Substitutions in a minibinder against a DUF1877 family protein

A loop tyrosine stood out in the binding site of the target, a DUF1877 family protein from Maribacter algarum: the 70-residue starting minibinder met it with its N-terminus, two helices and a loop. All structures and binding effects described here were predicted by computation, and none was measured in a laboratory.

Target sequence: MGMICELYRVSDNRIDDLMKLNQDEAIEYLDENYGSINGKYHVENDTVFPMDKCWAIAKYILKQADTTDTKILNSLDNLFVKSKEVKPINQLFQEIINNGLKKHYDRKKMTEHYVYRAEMDYDWEYIFVHIKTYQKAFEKASEMDDGIAINWG

Starting binder: MSIRYLADLFDDIDEANDPEELLEFLEKLEKMLEKVPADYPELKQQIKVMIRRVKRKLRRVERRRERNGR

Predicted starting complex, target first:
Amino acid sequence: MGMICELYRVSDNRIDDLMKLNQDEAIEYLDENYGSINGKYHVENDTVFPMDKCWAIAKYILKQADTTDTKILNSLDNLFVKSKEVKPINQLFQEIINNGLKKHYDRKKMTEHYVYRAEMDYDWEYIFVHIKTYQKAFEKASEMDDGIAINWG
Amino acid sequence: MSIRYLADLFDDIDEANDPEELLEFLEKLEKMLEKVPADYPELKQQIKVMIRRVKRKLRRVERRRERNGR
Repeated sequence: MGMICELYRVSDNRIDDLMKLNQDEAIEYLDENYGSINGKYHVENDTVFPMDKCWAIAKYILKQADTTDTKILNSLDNLFVKSKEVKPINQLFQEIINNGLKKHYDRKKMTEHYVYRAEMDYDWEYIFVHIKTYQKAFEKASEMDDGIAINWG
Repeated sequence: MSIRYLADLFDDIDEANDPEELLEFLEKLEKMLEKVPADYPELKQQIKVMIRRVKRKLRRVERRRERNGR
């Protein structure tokens, strides 16, 4: 089984509680409560955003397009992104997606940087579905004043 | 080291169940993690995922020993 990634819309209060745990305990909680197969929050509208094979490629492309001085899309590497960070990230996603992201799809560069599955030859439309999943998750979290948990494993 | 090497290593870890083999993987992965340059976060993330999977497998073996041991 390959590495998977799912995005969860999670309140800041719950993130604060999970941040008190060690990382393994927090991930076990997320798997049990949000995981796409057995999580109790799976059935709530727009709470769980599972991704397919190209999650790492999509993340890399988004981060390459990051025009901010502080590189705010580096937060996509964190387990938790609180609502105050979600809002500017959502605004940035809308801007960079509208400007076009295909120019950042560079298999050679991604392979040199060990991006998961970069050696595979996926078409752009499939990769773009993953980019849109990142956008949808952050858009909904921004609307609801929630954070995002990024469960990869 | 290559991206293919990482994929093969991940598959080997997924198939491993022997605790001595898992401990060897863990030691190897922790040494690899120490050597990852700062500008390679995607590599760091993959190695961390592998470490987590090995540790989870080792805990499952430990729990089986506790059930079966005297």

That tyrosine, target Y114, lay against binder I3, L6, Y40 and L43 and formed hydrogen bonds with binder M1 and Q46. The binder's third helix continued across target M3 and W55 to the target's last residues, W152 and G153. Each variant was built on the best design so far, called the reference, and compared with it.

Variant 1. E to T at position 42 was combined with R to M at position 56, both in the third helix. E42 had rested against target Y60 and V115 and formed a salt bridge with K63, while R56 had grazed target I27 and D31. There was reason to expect that the pair made binding much weaker, and it was dropped. No reliable bound pose emerged, so the loss could not be traced to either substitution.

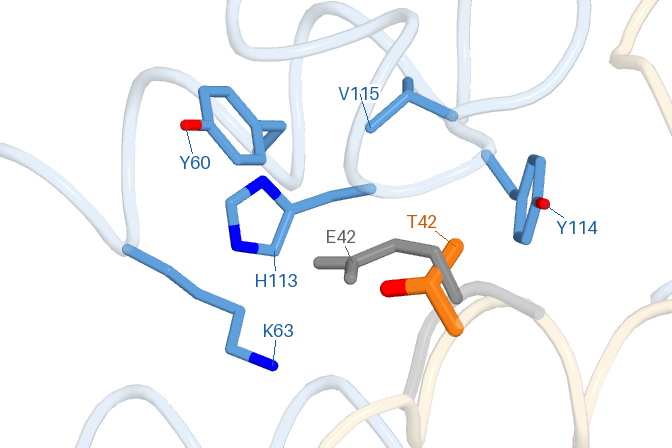
E to T at position 42, with the old side chain in gray, the new one in orange, and target Y60, K63, H113, Y114 and V115 in blue. The close-ups each come from a single predicted structure, whose polar contacts are dashed; the discussion ignores those that don't recur across predictions.

Variant 2. S to M at position 2 replaced an N-terminal residue that had only brushed target Y114. Should the binder carry it, the prediction ran, affinity would fall, so serine stayed. The methionine found no lasting contact. Binder R53 gained a hydrogen bond to the target G2 backbone, but binder M1 and L6 lost Y114 and F10 lost G2, suggesting that the binder's N-terminal region had been unsettled.

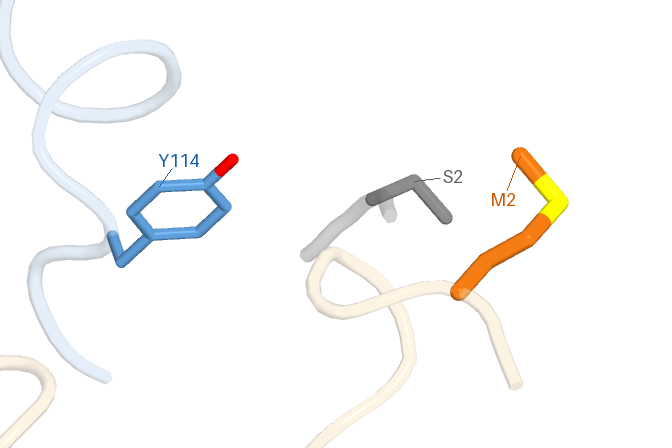
S to M at position 2, beside target Y114.

Variant 3. L to Y at position 43 enlarged a third-helix side chain that had leaned on target Y114. Tyrosine here on the binder: predicted binding far down against the reference, and leucine retained. The complex could not be modelled with confidence. The space beside Y114 may have been too tight for another aromatic ring.

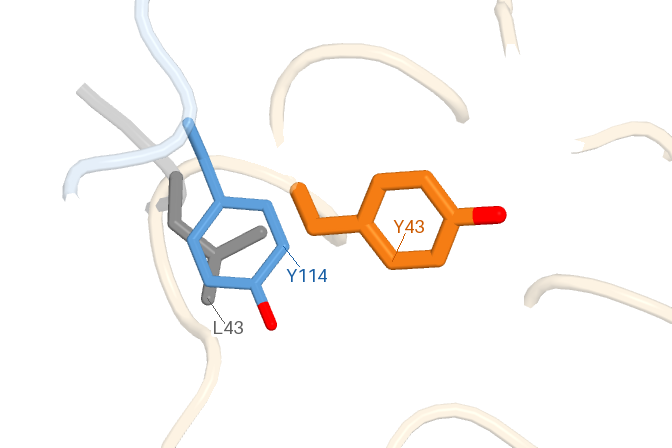
L to Y at position 43, beside target Y114.

Variant 4. R to Y at position 56 exchanged the arginine near target I27 and D31 for an uncharged aromatic residue. Following the substitution, computed binding was essentially unaltered, and the reference stood. The tyrosine made no steady contact, and the arginine had probably contributed little in this design.

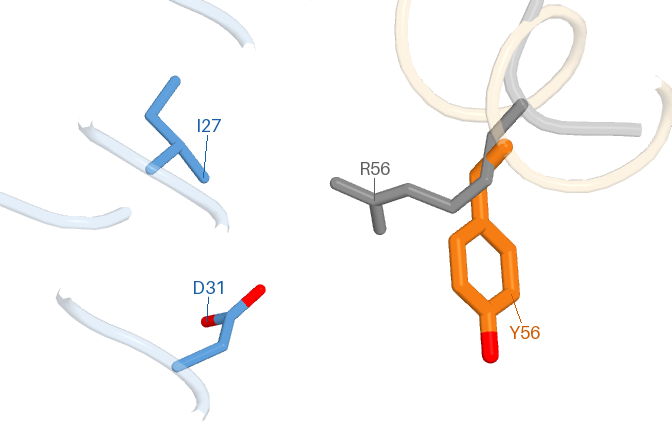
R to Y at position 56, with target I27 and D31.

Variant 5. D to N at position 39 removed the charge from a binder loop residue that had skimmed target H113. There was reason to expect binding to be neither stronger nor weaker, and the substitution was not kept. Asparagine touched H113 just as lightly, so charge seemed unimportant at this edge of the interface.

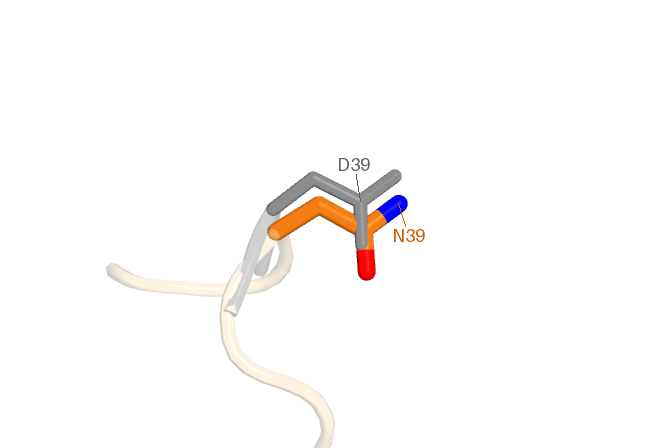
D to N at position 39, with no target residue near enough to be drawn.

Variant 6. E to R at position 42 came with R to F at position 52. E42 had engaged target Y60, V115 and K63, while R52 had lain against target I27 and hydrogen-bonded to the W152 backbone. With both on the binder, affinity was predicted to fall sharply, and they were discarded. There was no trustworthy pose to inspect. Repulsion from K63 and phenylalanine's inability to replace the hydrogen bond were both plausible causes, but could not be separated.

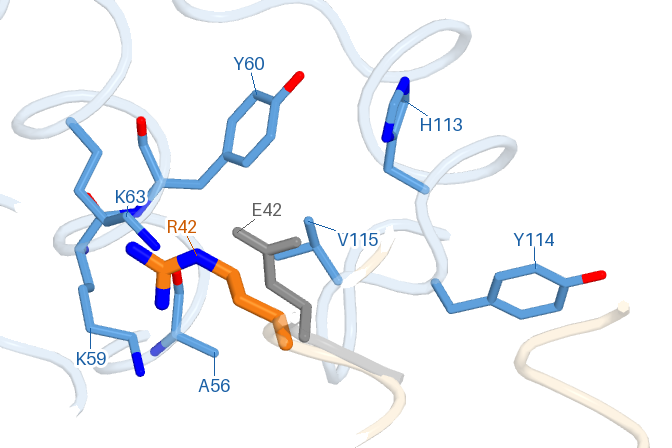
E to R at position 42, laid onto the reference pose, with target residues including K59, Y60, K63 and V115.

Variant 7. R to N at position 52 put a short, neutral amide where arginine had reached target I27 and the W152 backbone. Asparagine here on the binder: predicted binding far up, making this the new reference. N52 kept the W152 hydrogen bond and let go of I27. Nearby, binder R53 gained a hydrogen bond to the target G2 backbone, K55 met target D24, and R56 bonded to target N151, although E42 lost its salt bridge. The shorter side chain probably let this stretch of helix settle against the target's chain ends.

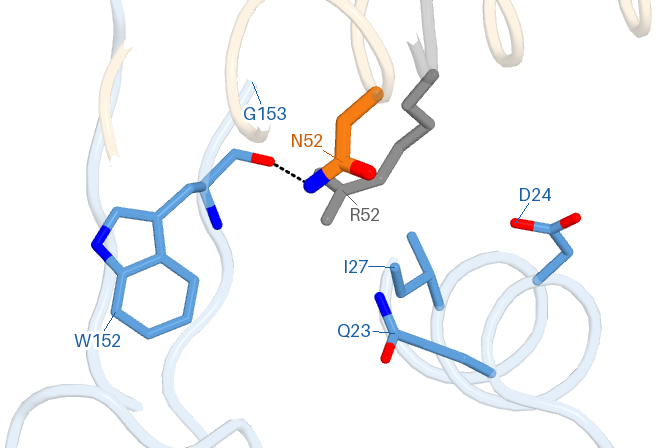
R to N at position 52, with target Q23, D24, I27, W152 and G153.

Variant 8. I to H at position 3 was paired with V to I at position 49. In the reference, I3 on the first helix had touched target Y114 and E119, and V49 on the third had sat among target M3, W55, W152 and G153. Following these substitutions, modelled binding was about the same, and neither was kept. H3 added hydrogen bonds to target E119 and the T111 backbone. I49 kept valine's partners, but binder N52 lost its bond to W152. Gains and losses may have cancelled.

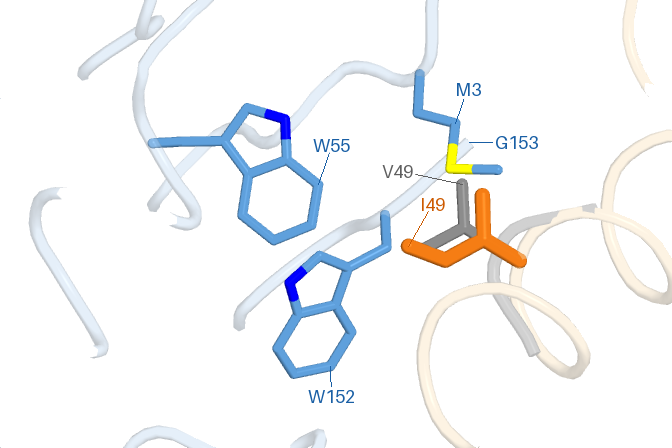
V to I at position 49, with target M3, W55, W152 and G153.

Variant 9. L to V at position 43 and R to A at position 53 shortened two third-helix side chains. L43 had contacted target Y114, and R53 had hydrogen-bonded to the backbones of target G2 and G153. There was reason to expect much weaker binding, so the reference remained. V43 still reached Y114, and A53 lay against target M3 and G153 without the hydrogen bonds. Among other shifts, binder M1 lost its bond to Y114. Losing arginine's bridge between the target's termini may have mattered, though neither substitution was tested alone.

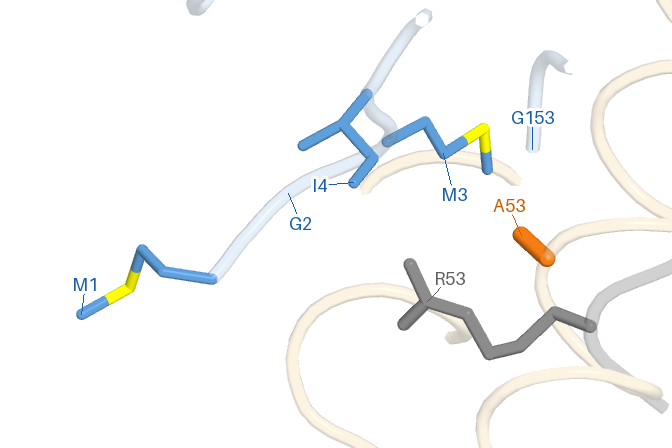
R to A at position 53, with target M1, G2, M3, I4 and G153.

Variant 10. R to K at position 53 kept the positive charge of the residue that had bonded to target G2 and G153. Should the binder carry this lysine, its affinity was expected to fall, and arginine stayed. K53 scarcely reached G153, while binder Q45 lost target W55, V49 lost G153, and N52 lost its bond to W152. In this setting, charge alone apparently could not replace arginine's branched set of hydrogen-bond donors.

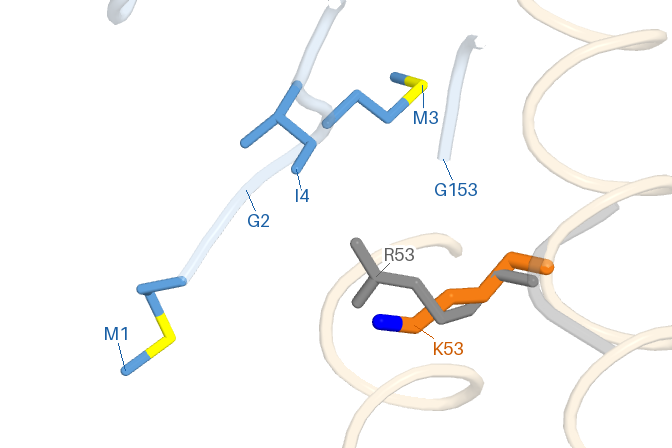
R to K at position 53, with target M1, G2, M3, I4 and G153.

Variant 11. I to A at position 3 trimmed the side chain that had lain against target Y114 and E119. Alanine here on the binder: predicted binding flat against the reference, which was retained. Only a faint contact with E119 remained. Bulk at this position seemed dispensable, perhaps because other binder residues still surrounded Y114.

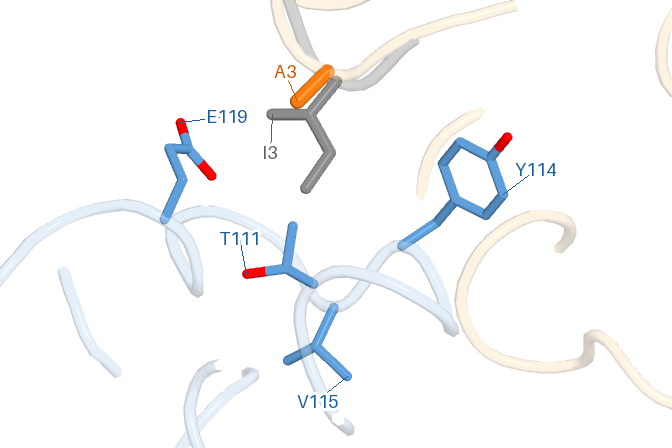
I to A at position 3, with target T111, Y114, V115 and E119.

Variant 12. F to E at position 10 accompanied V to I at position 49. F10, in the first helix, had covered target G2 and M3, and V49 had touched target M3, W55, W152 and G153. Following the pair, predicted binding was effectively unchanged, and it was set aside. E10 formed hydrogen bonds to target Y116 and the M3 backbone. I49 no longer reached G153, and binder N52 again lost its bond to W152, possibly offsetting the new polar contacts.

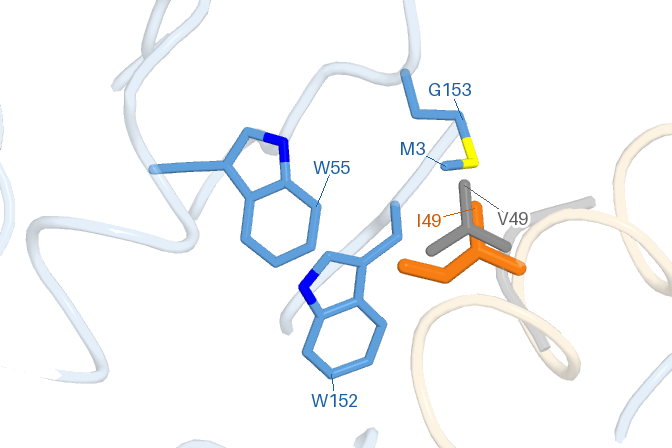
V to I at position 49, among target M3, W55, W152 and G153.

Variant 13. F to N at position 10 and V to A at position 49 shrank both the residue over target G2 and M3 and the one facing target M3, W55, W152 and G153. There was reason to expect that together they made binding stronger, and the variant became the reference. N10 only grazed target M3 and Y116. A49 kept all of valine's partners except G153, against which binder R53 now packed, while Q45 lost target W55 and Q46 lost M3. Less bulk may have allowed a better seating of the helix, but the contacts did not clearly explain the gain or assign it to one substitution.

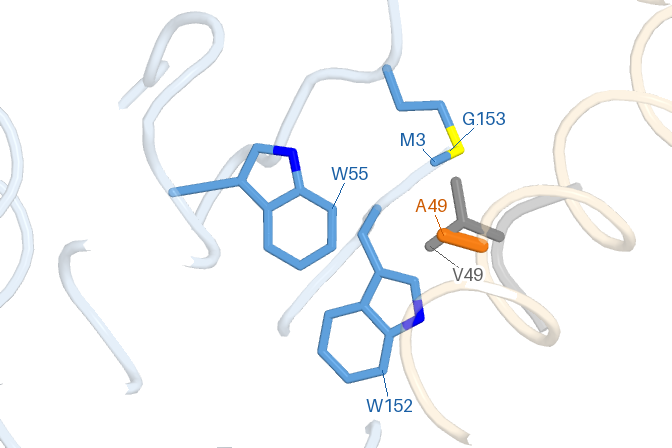
V to A at position 49, with target M3, W55, W152 and G153.

Variant 14. Q to N at position 46 was joined by A to I at position 49. Q46 had bonded to the target Y114 backbone and rested on Y116, and A49 had faced target M3, W55 and W152. With both on the binder, affinity was predicted to fall, and neither was carried forward. N46 preserved the backbone bond but traded Y116 for M3. I49 added G153, yet binder M50 lost target M3, N52 lost its W152 bond, and R56 lost its packing against target D31. The larger residue may have displaced the helix, though the shorter amide could also have contributed.

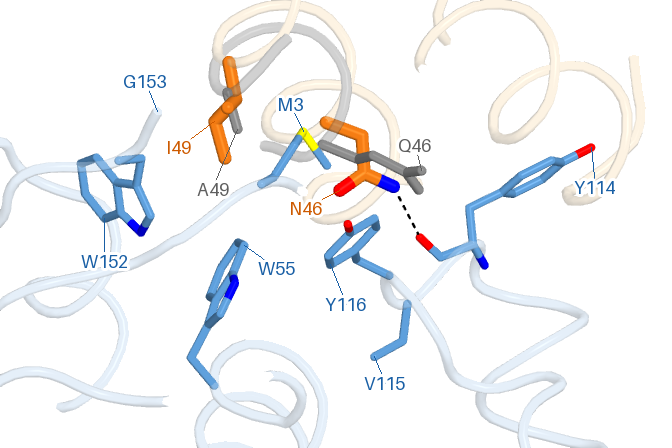
A to I at position 49 and Q to N at position 46, with target residues including M3, W55, Y114, Y116 and W152.

Variant 15. R to K at position 53 was repeated in the current reference, where arginine had packed against target M3 and G153. Lysine here on the binder: computed binding flat against the reference, and arginine retained. K53 made the same contacts. Unlike in variant 10, the arginine had no hydrogen bonds to the target to lose, which probably explained why another long side chain sufficed.

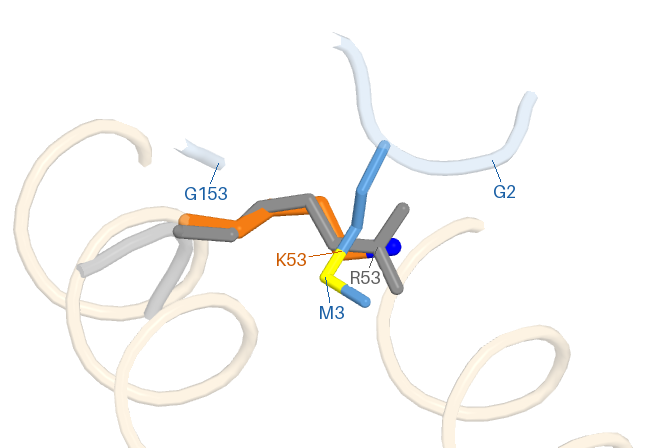
R to K at position 53, with target G2, M3 and G153.

Variant 16. A to I at position 49 was made alone, replacing the methyl group that had faced target M3, W55 and W152. Following the substitution, predicted binding was reduced, and alanine stayed. Isoleucine touched the same residues and binder Q46 regained M3, but N52 lost its W152 bond and R59 its salt bridge to target D31. That hydrogen bond had vanished in every variant carrying I49, suggesting that the branched side chain held the helix away from the target's C-terminus.

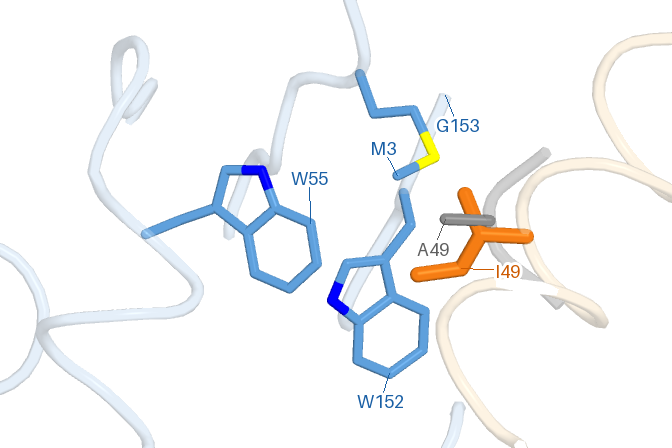
A to I at position 49, with target M3, W55, W152 and G153.

Variant 17. L to Q at position 6 was combined with Q to A at position 45. L6, in the first helix, had contacted target Y114, while Q45, in the third, had packed against target D77 and W152 and bonded to the D77 backbone. There was reason to expect far weaker binding, and the pair was dropped. Q6 still met Y114, but A45 only brushed target K59 and W152. The lost D77 bond, a more polar neighbour for Y114, or both could have been responsible.

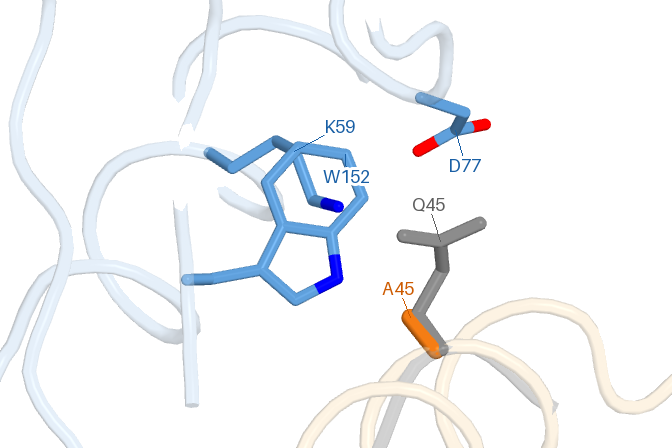
Q to A at position 45, with target K59, D77 and W152.

Variant 18. E to I at position 42 placed a hydrophobic residue where glutamate had lain against target Y60 and V115. Should the binder carry it, affinity was expected to fall, so glutamate stayed. I42 kept both contacts and added target H113. Farther along, binder R56 gained a bond to the target G153 backbone, and R63 lost its salt bridge to target E28. The local packing did not explain the decline, though an acid may better suit a surface bearing target K59 and K63.

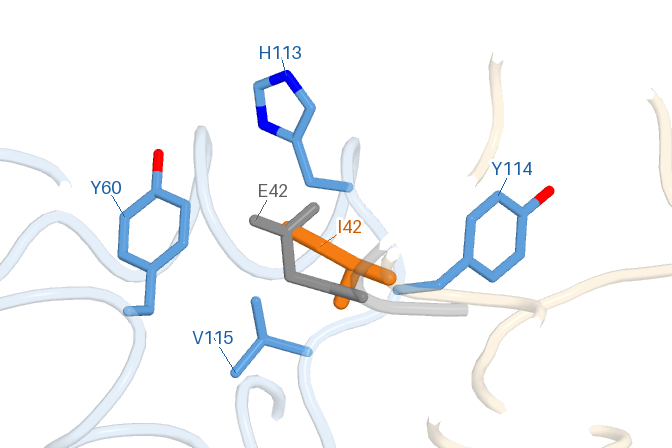
E to I at position 42, with target Y60, H113, Y114 and V115.

Variant 19. Y to F at position 40 removed the hydroxyl from a binder loop residue that had rested on target Y114. Phenylalanine here on the binder: predicted binding level with the reference, which stood. The ring contacted both H113 and Y114, so the hydroxyl appeared to add little.

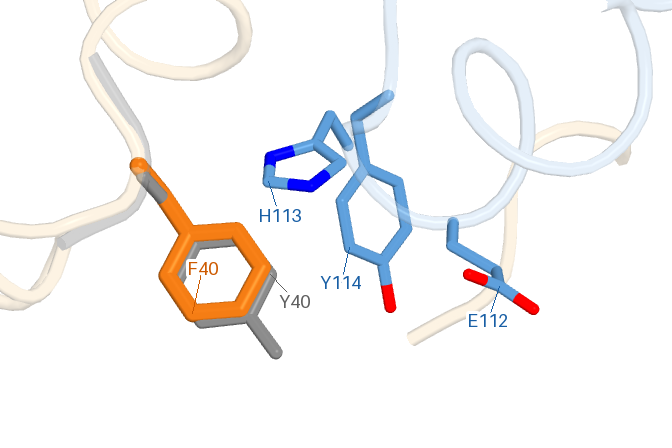
Y to F at position 40, with target E112, H113 and Y114.

The best design was variant 13, carrying F to N at position 10, V to A at position 49 and R to N at position 52. Its interface was modelled with confidence, and its predicted binding was far better than that of the start.

Final binder: MSIRYLADLNDDIDEANDPEELLEFLEKLEKMLEKVPADYPELKQQIKAMINRVKRKLRRVERRRERNGR

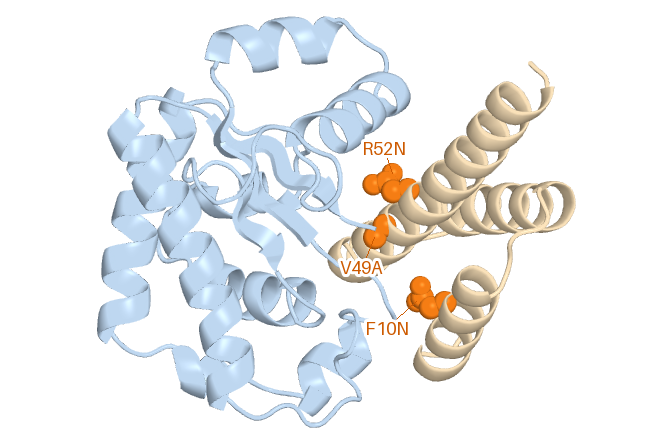
The final complex, with the target in pale blue, the binder in pale orange, and the side chains that differ from the start as orange spheres.

The predictions favored a helix lying close against the target's two chain ends. The clearest gain came from asparagine at binder position 52, a short hydrogen-bond donor for the target W152 backbone. Position 49, facing target M3, W55 and W152, did better with alanine than with isoleucine, and alanine improved on valine when paired with asparagine at position 10. Position 53 suited a long basic side chain, with arginine preferred wherever it bonded to the target G2 and G153 backbones.

Around target Y114, the favored design kept leucines at binder positions 6 and 43, an aromatic ring at 40 and glutamate at 42. Glutamines at 45 and 46 bonded to the backbones of target D77 and Y114, although these two and L6 were changed only in paired substitutions. At the far end of the helix, binder K55, R56, R59 and R63 formed salt bridges with the acidic patch of target D24, E28, D31 and E32. Binder positions 3 and 39 tolerated the changes tried. The predictions argued against methionine at 2, tyrosine at 43, isoleucine in place of alanine at 49, and giving up the acid at 42.